# An antibody Fv against DicC

A leucine sits on the surface of a helix, with glutamates and lysines on either side. That greasy spot among charges marks our site on DicC, a DNA-binding transcriptional regulator from Enterobacterales.

Here is the target: MHKTDVLEFFKGTSKTAIALGVSHSAVCQWGHIIPEKQALKAEKITEGKLKYDPSDYQKPTAPAA

And here is the starting antibody Fv: VH: QVQLVQSGAEVKKPGASVKVSCKASGYPITEHFVHWVRQAPGQGLEWMGWISANLDLTNYAQKVQGRVTMTADTSTSTAYMDLRSLRSDDTAVYYCARLDSLTGDGVWGQGTTVTVSS VL: DIVMTQTPLSLSVTPGQPASISCKSSQSLNFKNGKDRLYWYLQKPGQPPQLLIYEASNRESGVPDRFSGSGSGTDFTLKISRVEAEDVGIYYCMQQPGISATFGQGTKVEIK

Here is the predicted structure of the unmutated complex.
């Protein structure tokens, strides 16, 4: 889940922090992809308007189908 | 061999609770989401929610929100679904499942029959 | 709040004849990567569901090539080119646009 999409949806850093129950500084420190736990919370509270994408959060290598 | 093995059948009265177990073999339970799906007799599949043991997160379907608790014990690689305030329409087969949206791998438990009757 | 609608709800098929099942979603299942988060399952009598098709059109390992999935966006189809006795059961489409899931009502396939 891209940080830019999250900030646009919630209308800024402060509102994103409040919505996800994290500090303002935590949101500021996020990279381009937000933490996986926060992406799952964002999908839950937005009822799927922000979508968790498993490919953003690569798991340990497994055989591809 | 990846397997999900569930606890045995249960008979309950209305108002009771049931706790179904789901033991993951062949992988650590922390590596995948565990979904719970139920099926009433002669009815279709109904998704109930998921748990991520790794992220310590749950998400419940609206129909069961407030009555369900999903937990995991990482030391035993076992997920649990606790459904409270049972009603006769909770009579169903309950499945745990690994619904992998990236690889298409689907692993289902054998199902646990829960009967709620007076 | 995605609604999955399957048609028909029941099929009675002569062995060796084709079958076709439609699944329609109330919202697009297409992801940013151009893949549709739609899955087809078969539940044989007395068994848990088994995966047939992932991401709308990909057969799961060990699934016979008589099964094929097609469609995109909101309209999806499962086809069985020649129905065999072992294909009886209830077919479900499932959407998984993120990590949560929703099933269609199911389509019961029987042999005439």
């Amino acid at each position: 889940m891209h940080k830019t999409d999250v900030l646009e949806f919630f209308k800024g850093t402060s509102k994103t922090a409040i919505a996800l129950g994290v500090s303002h500084s935590a949101v500021c420190q996020w990279g381009h992809i937000i933490p996986e736990k926060q992406a799952l919370k964002a999908e839950k509270i937005t009822e799927g308007k922000l979508k968790y994408d498993p490919s953003d959060y690569q798991k340990p290598t497994a055989p591809a189908a | 061999q990846v397997q999900l093995v569930q606890s045995g059948a249960e008979v309950k009265k209305p108002g009771a609770s049931v706790k179904v177990s789901c033991k993951a073999s062949g992988y650590p339970i922390t590596e995948h989401f565990v979904h719970w799906v139920r099926q009433a007799p002669g009815q279709g599949l109904e998704w109930m929610g998921w748990i991520s043991a790794n992220l310590d997160l749950t998400n419940y379907a609206q129909k069961v929100q407030g009555r369900v608790t999903m937990t995991a014990d990482t030391s035993t690689s076992t997920a649990y679904m606790d459904l409270r305030s049972l009603r006769s329409d909770d009579t169903a087969v309950y499945y745990c499942a690994r619904l992998d949206s990236l690889t298409g791998d689907g692993v289902w438990g054998q199902g646990t029959t829960v009967t709620v009757s007076s | 709040d995605i609604v999955m609608t399957q048609t028909p709800l029941s099929l009675s098929v002569t062995p060796g004849q084709p079958a076709s099942i439609s699944c329609k979603s109330s919202q697009s299942l297409n992801f940013k990567n151009g893949k549709d988060r739609l899955y087809w399952y078969l539940q044989k009598p007395g068994q848990p569901p088994q995966l047939l098709i992932y991401e709308a059109s990909n057969r799961e390992s060990g699934v016979p090539d008589r099964f094929s999935g097609s469609g995109s966006g909101t309209d999806f189809t499962l086809k069985i080119s020649r129905v065999e006795a072992e294909d009886v059961g209830i077919y479900y489409c499932m959407q998984q646009p993120g990590i949560s899931a929703t099933f269609g009502q199911g389509t019961k396939v029987e042999i005439k």

Every structure and binding outcome here is a computed prediction, and none comes from an assay. HC and LC mark the binder's heavy and light chains, each numbered sequentially. Each design is built on, and compared with, the best so far, which I call the working design.

## Around target L40

At the start, HC F33, HC W50, HC L57 and LC I99 gather around target L40. Our first design combines HC F33I, HC L102W and LC I99N, and computed binding goes down sharply. Two of the replaced residues cover target L40, while HC L102 rests against target P54 and S55. The mutant cannot be placed reliably, so we cannot divide the blame.

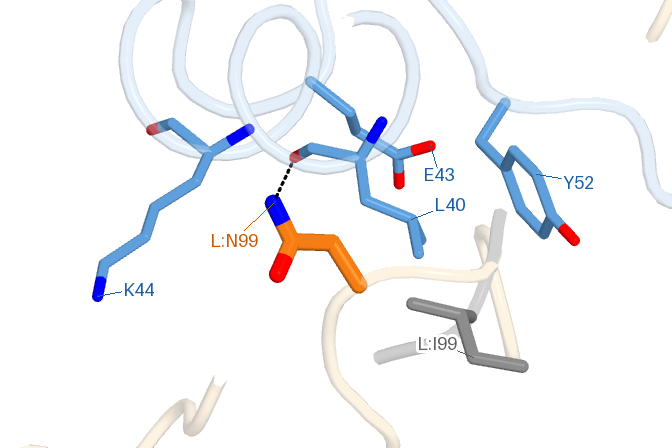
LC I99N beside target L40, E43, K44 and Y52, with the old side chain gray, the new one orange and the target's residues blue. Each close-up shows one of several predicted models, with close polar atoms joined by dashes; the text follows the consensus of the predictions, so the two can differ.

Next come HC L55W and HC N59R, and the predicted effect is about neutral. HC 55 gives up its contacts with target E36 and K37, HC 59 stops grazing target K44, and the binder shifts. The contacts don't explain why this costs so little. We keep the starting design.

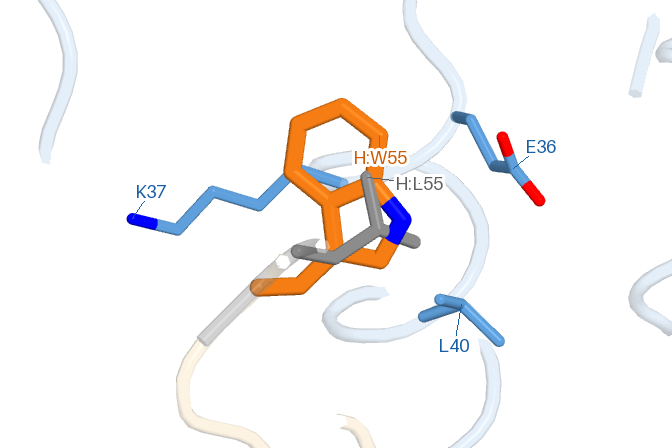
HC L55W with target E36, K37 and L40.

## Target K51, Y52 and E36

Now take LC P97Y alone. Computed binding goes up by a wide margin. Where proline only brushes target Y52, tyrosine lies against target K51 and makes a backbone hydrogen bond to it, and LC I99 gains contact with target Y52. A flat ring plausibly suits the long hydrocarbon stem of lysine. This becomes the working design.

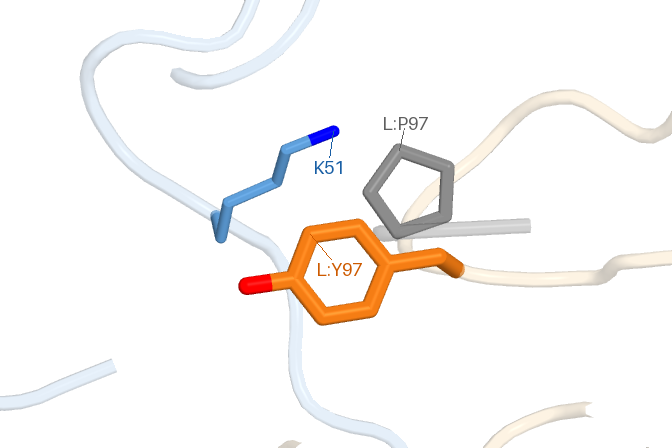
LC P97Y with target K51.

With HC F33Y, HC V34M and LC F31P, the design is inferior by the score. HC 33 trades packing on target L40 for hydrogen bonds to target E36 and Y52, while HC 34 stays out of contact. LC 31 loses nearly all its hold on target K51, Y52 and D53. Either loss of packing may outweigh the new bonds.

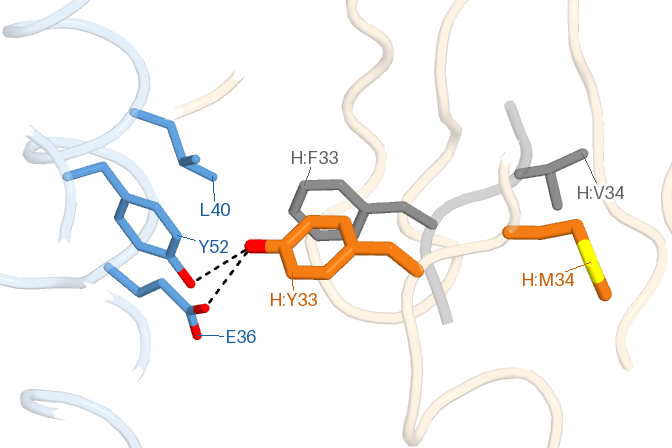
HC F33Y and HC V34M with target E36, L40 and Y52.

What about HC F33Y with LC G98Y and LC I99L? The predicted effect is strongly negative. In the working design, LC I99 touches target L40, E43, K44 and Y52, and a bulky neighbour or different branching could disturb that fit. With no dependable model of this complex, that remains a guess.

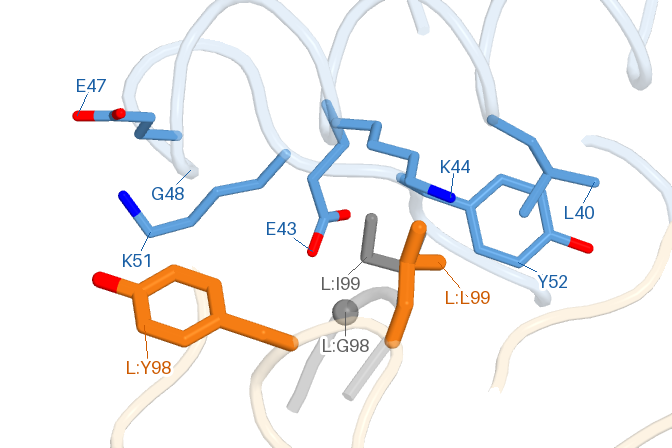
LC I99L and LC G98Y with target L40, E43, K44, K51 and Y52.

We move to HC N54R, LC F31Y and LC G98S, a design that is superior by the score. Arginine forms a salt bridge with target E36, where asparagine has no stable contact. The tyrosine hydrogen-bonds to the backbone of target Y52, and its packing moves toward target P54. LC 98 still makes only glancing contact. Either new polar interaction may help, and all three mutations are carried forward.

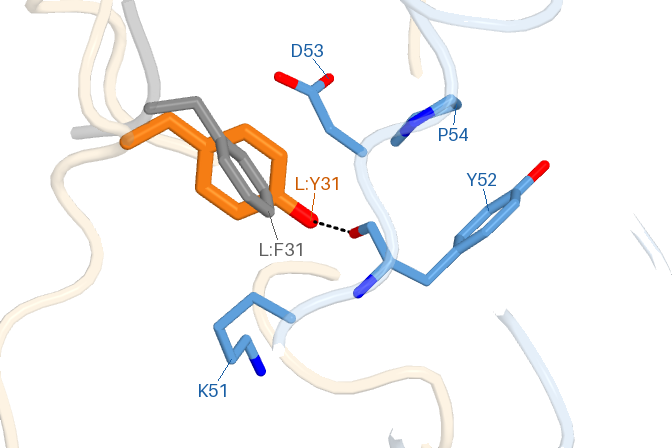
LC F31Y with target K51, Y52, D53 and P54.

LC Y97L sends computed binding far down. Leucine hardly reaches target K51, and the backbone hydrogen bond there disappears. Target E43 also swaps its hydrogen bond from LC I99 to LC S98. Being hydrophobic is apparently not enough at this position.

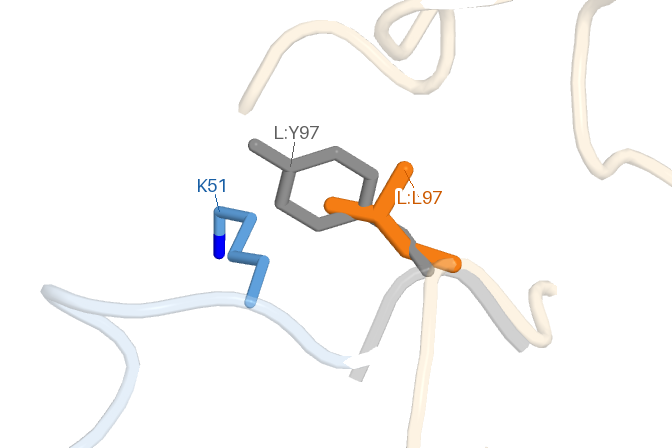
LC Y97L with target K51.

## The helix face and its neighbouring residues

For HC F33D, the predicted effect is large and negative. Phenylalanine covers target L40, whereas aspartate finds no lasting partner, as we might expect of a small charged group facing leucine. Farther away, HC L102 leaves target S55, and LC Y97 loses its hydrogen bond to target K51.

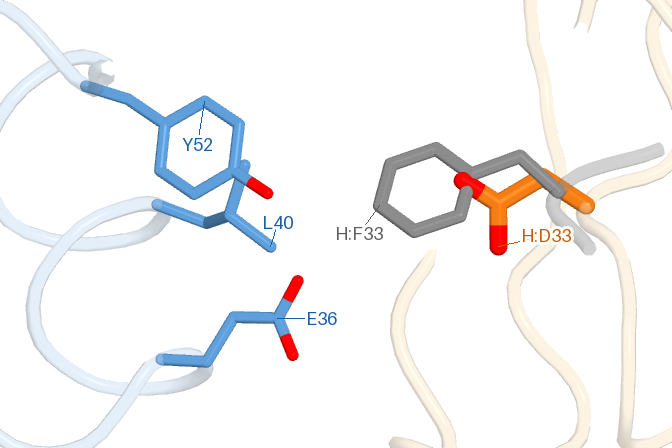
HC F33D with target E36, L40 and Y52.

Combine HC R54D, HC L102D and LC R37Y, and the design is far inferior by the score. No trustworthy pose emerges. An acid replaces the arginine paired with target E36, and another replaces the leucine against target P54, S55 and Q58, so repulsion and lost packing are both plausible.

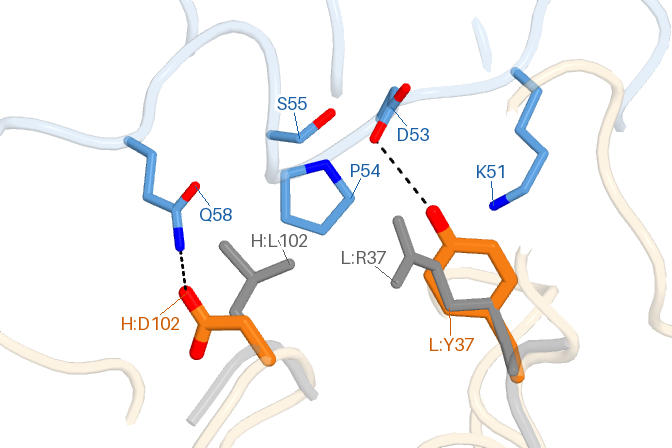
HC L102D and LC R37Y with target D53, P54, S55 and Q58.

With HC R54L and LC Y97L, computed binding goes down steeply. The salt bridge to target E36 and the hold on target K51 both vanish. Since LC Y97L is so costly alone, we cannot tell what the arginine is worth.

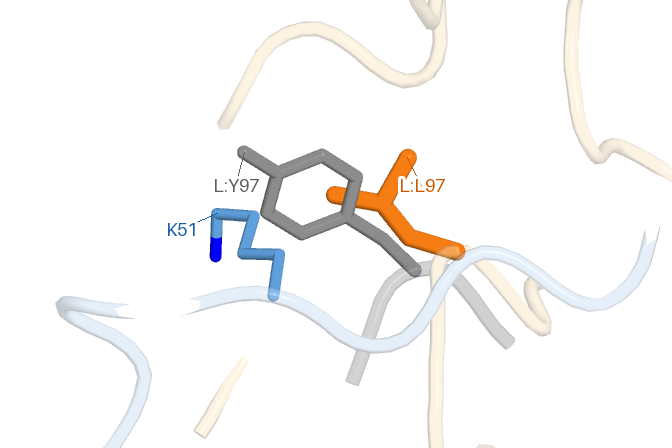
LC Y97L beside target K51.

LC A101S leaves computed binding about level. Neither alanine nor serine keeps contact with the target, and the working design stands.

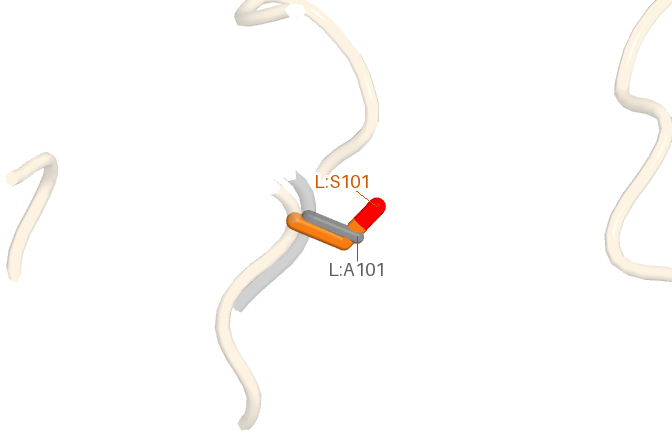
LC A101S, with no target residue near enough to draw.

## The target stretch from K51 to Q58

Consider HC N59K with LC Y31W. The predicted effect is heavily negative. Lysine lies against target K44, which asparagine only skims, and may bring like charges together. Tryptophan covers target K51, Y52 and D53 but lacks tyrosine's hydrogen bond, and LC I99 comes off target L40. Any of these could contribute.

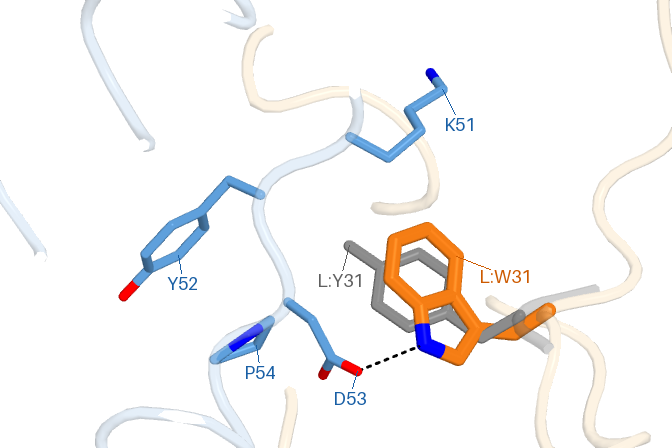
LC Y31W with target K51, Y52, D53 and P54.

HC L102N with LC R37W is much inferior by the score. Asparagine abandons leucine's contacts with target P54, S55 and Q58. Tryptophan adds packing on target K51, D53 and P54, but the binder shifts, losing the bond from LC Y31 to target Y52 and the contact of LC I99 with target L40. The added packing seemingly cannot compensate.

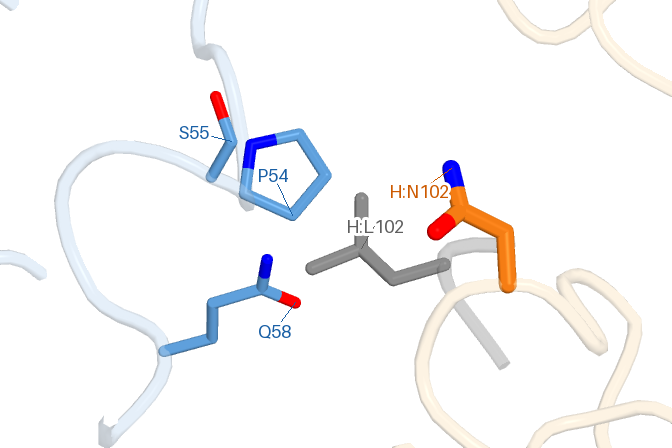
HC L102N with target P54, S55 and Q58.

Pair LC Y97L with LC A101S, and computed binding goes down a long way. LC 97 releases target K51, LC I99 leaves target L40, and the serine stays out of contact. Judging from the single mutations, leucine is the likely cause.

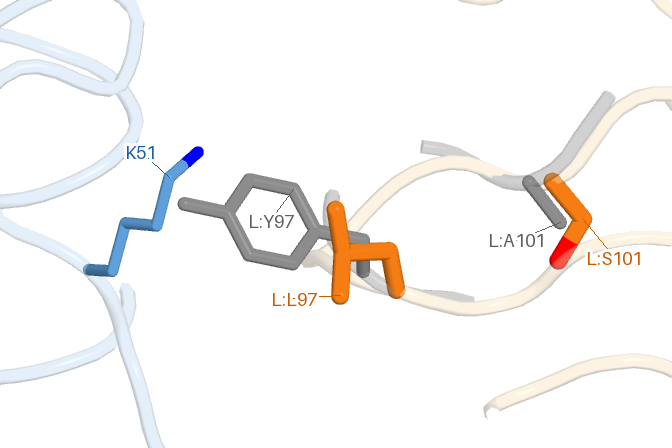
LC Y97L and LC A101S with target K51.

LC Y97D has a strongly negative predicted effect. Instead of a ring against target K51, we have an acid near target E43, which probably repels it. The hydrogen bonds from LC Y31 to target Y52 and from LC I99 to target E43 go too.

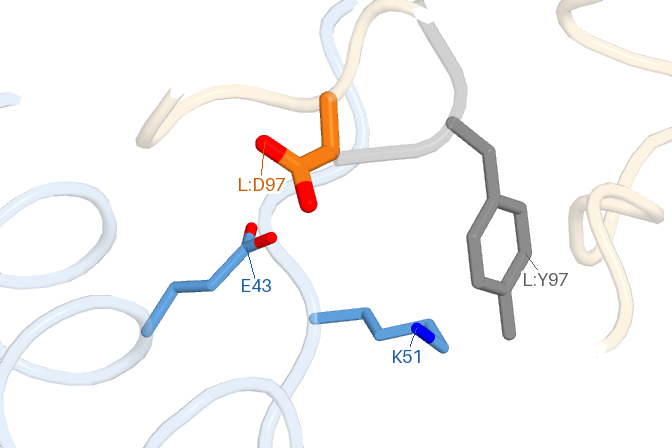
LC Y97D with target E43 and K51.

Now we have HC R54S, LC Y97R and LC S98M, and computed binding goes down. Serine drops the salt bridge to target E36, and methionine reaches target G48. The new arginine still rests on target K51, though without the backbone hydrogen bond. That packing may be why the fall is milder than with leucine or aspartate, but no design isolates it.

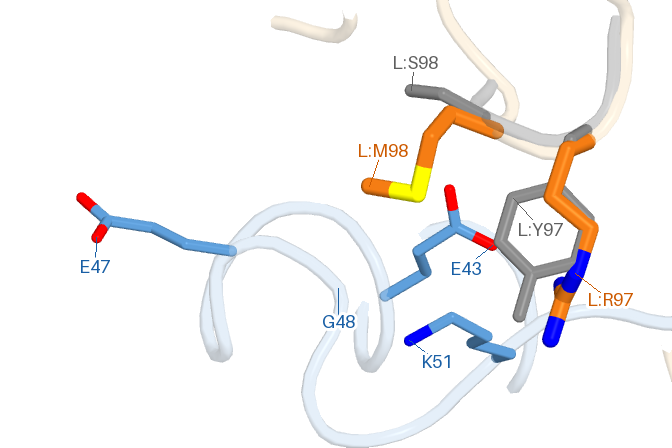
LC S98M and LC Y97R with target E43, G48 and K51.

For HC S101P with LC Y31A, the predicted effect is positive. Proline settles against target P54, which serine scarcely meets, while alanine gives up tyrosine's contacts with target Y52, D53 and P54. Ring-to-ring packing, perhaps with a stiffer loop, may outweigh that loss, although neither mutation is tested alone. Both enter the working design.

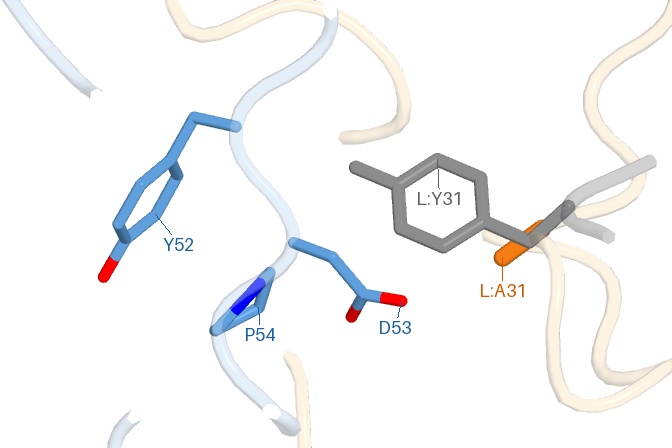
LC Y31A with target Y52, D53 and P54.

On this background, LC A101S is roughly equal by the score. The position again makes no lasting target contact, so alanine stays.

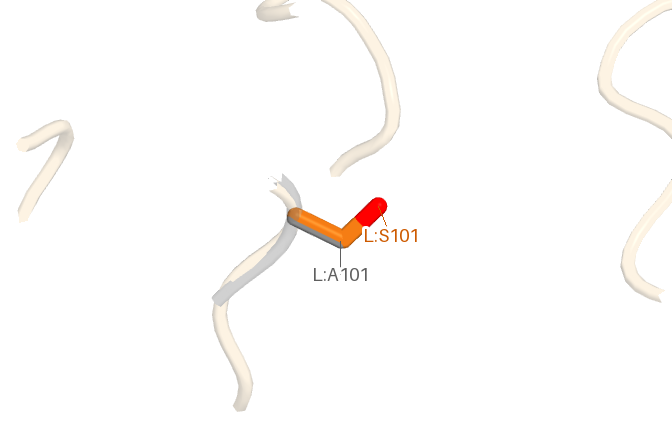
LC A101S, with no target residue within drawing distance.

## The whole interface

The best design overall carries HC N54R, HC S101P, LC F31A, LC P97Y and LC G98S. It is far superior to the start by the score, and its interface is modelled with confidence.

Here is its sequence: VH: QVQLVQSGAEVKKPGASVKVSCKASGYPITEHFVHWVRQAPGQGLEWMGWISARLDLTNYAQKVQGRVTMTADTSTSTAYMDLRSLRSDDTAVYYCARLDPLTGDGVWGQGTTVTVSS VL: DIVMTQTPLSLSVTPGQPASISCKSSQSLNAKNGKDRLYWYLQKPGQPPQLLIYEASNRESGVPDRFSGSGSGTDFTLKISRVEAEDVGIYYCMQQYSISATFGQGTKVEIK

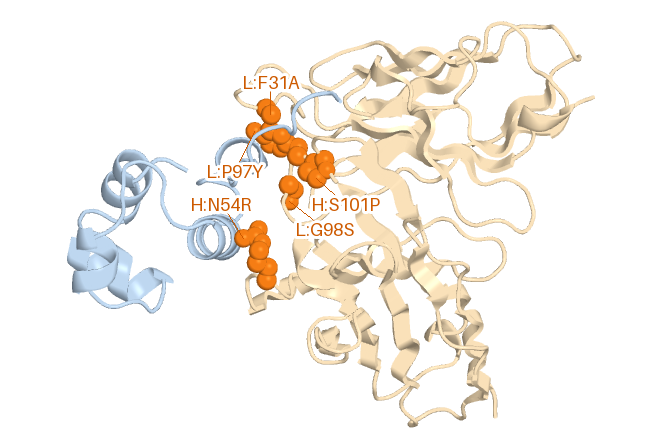
The final complex, with the target pale blue, the binder pale orange and the side chains that differ from the start as orange spheres.

So what does DicC want? The predictions favor hydrophobic cover for target L40, from HC F33, HC W50, HC L57 and LC I99, and a tyrosine at LC 97 against target K51. Single mutations give the clearest support to HC F33 and LC Y97.

Less directly, they favor proline at HC 101 and leucine at HC 102 against target P54, and arginine at HC 54 opposite target E36. LC R37 pairs with target D53 in the final model, and LC 31 can be small, at least alongside HC P101.

They disfavor aspartate at HC 33, aspartate or leucine at LC 97, and the combinations tried that replace HC L102 or LC I99. For predicted binding, keep the nonpolar patches covered and meet the surrounding acids with opposite charge.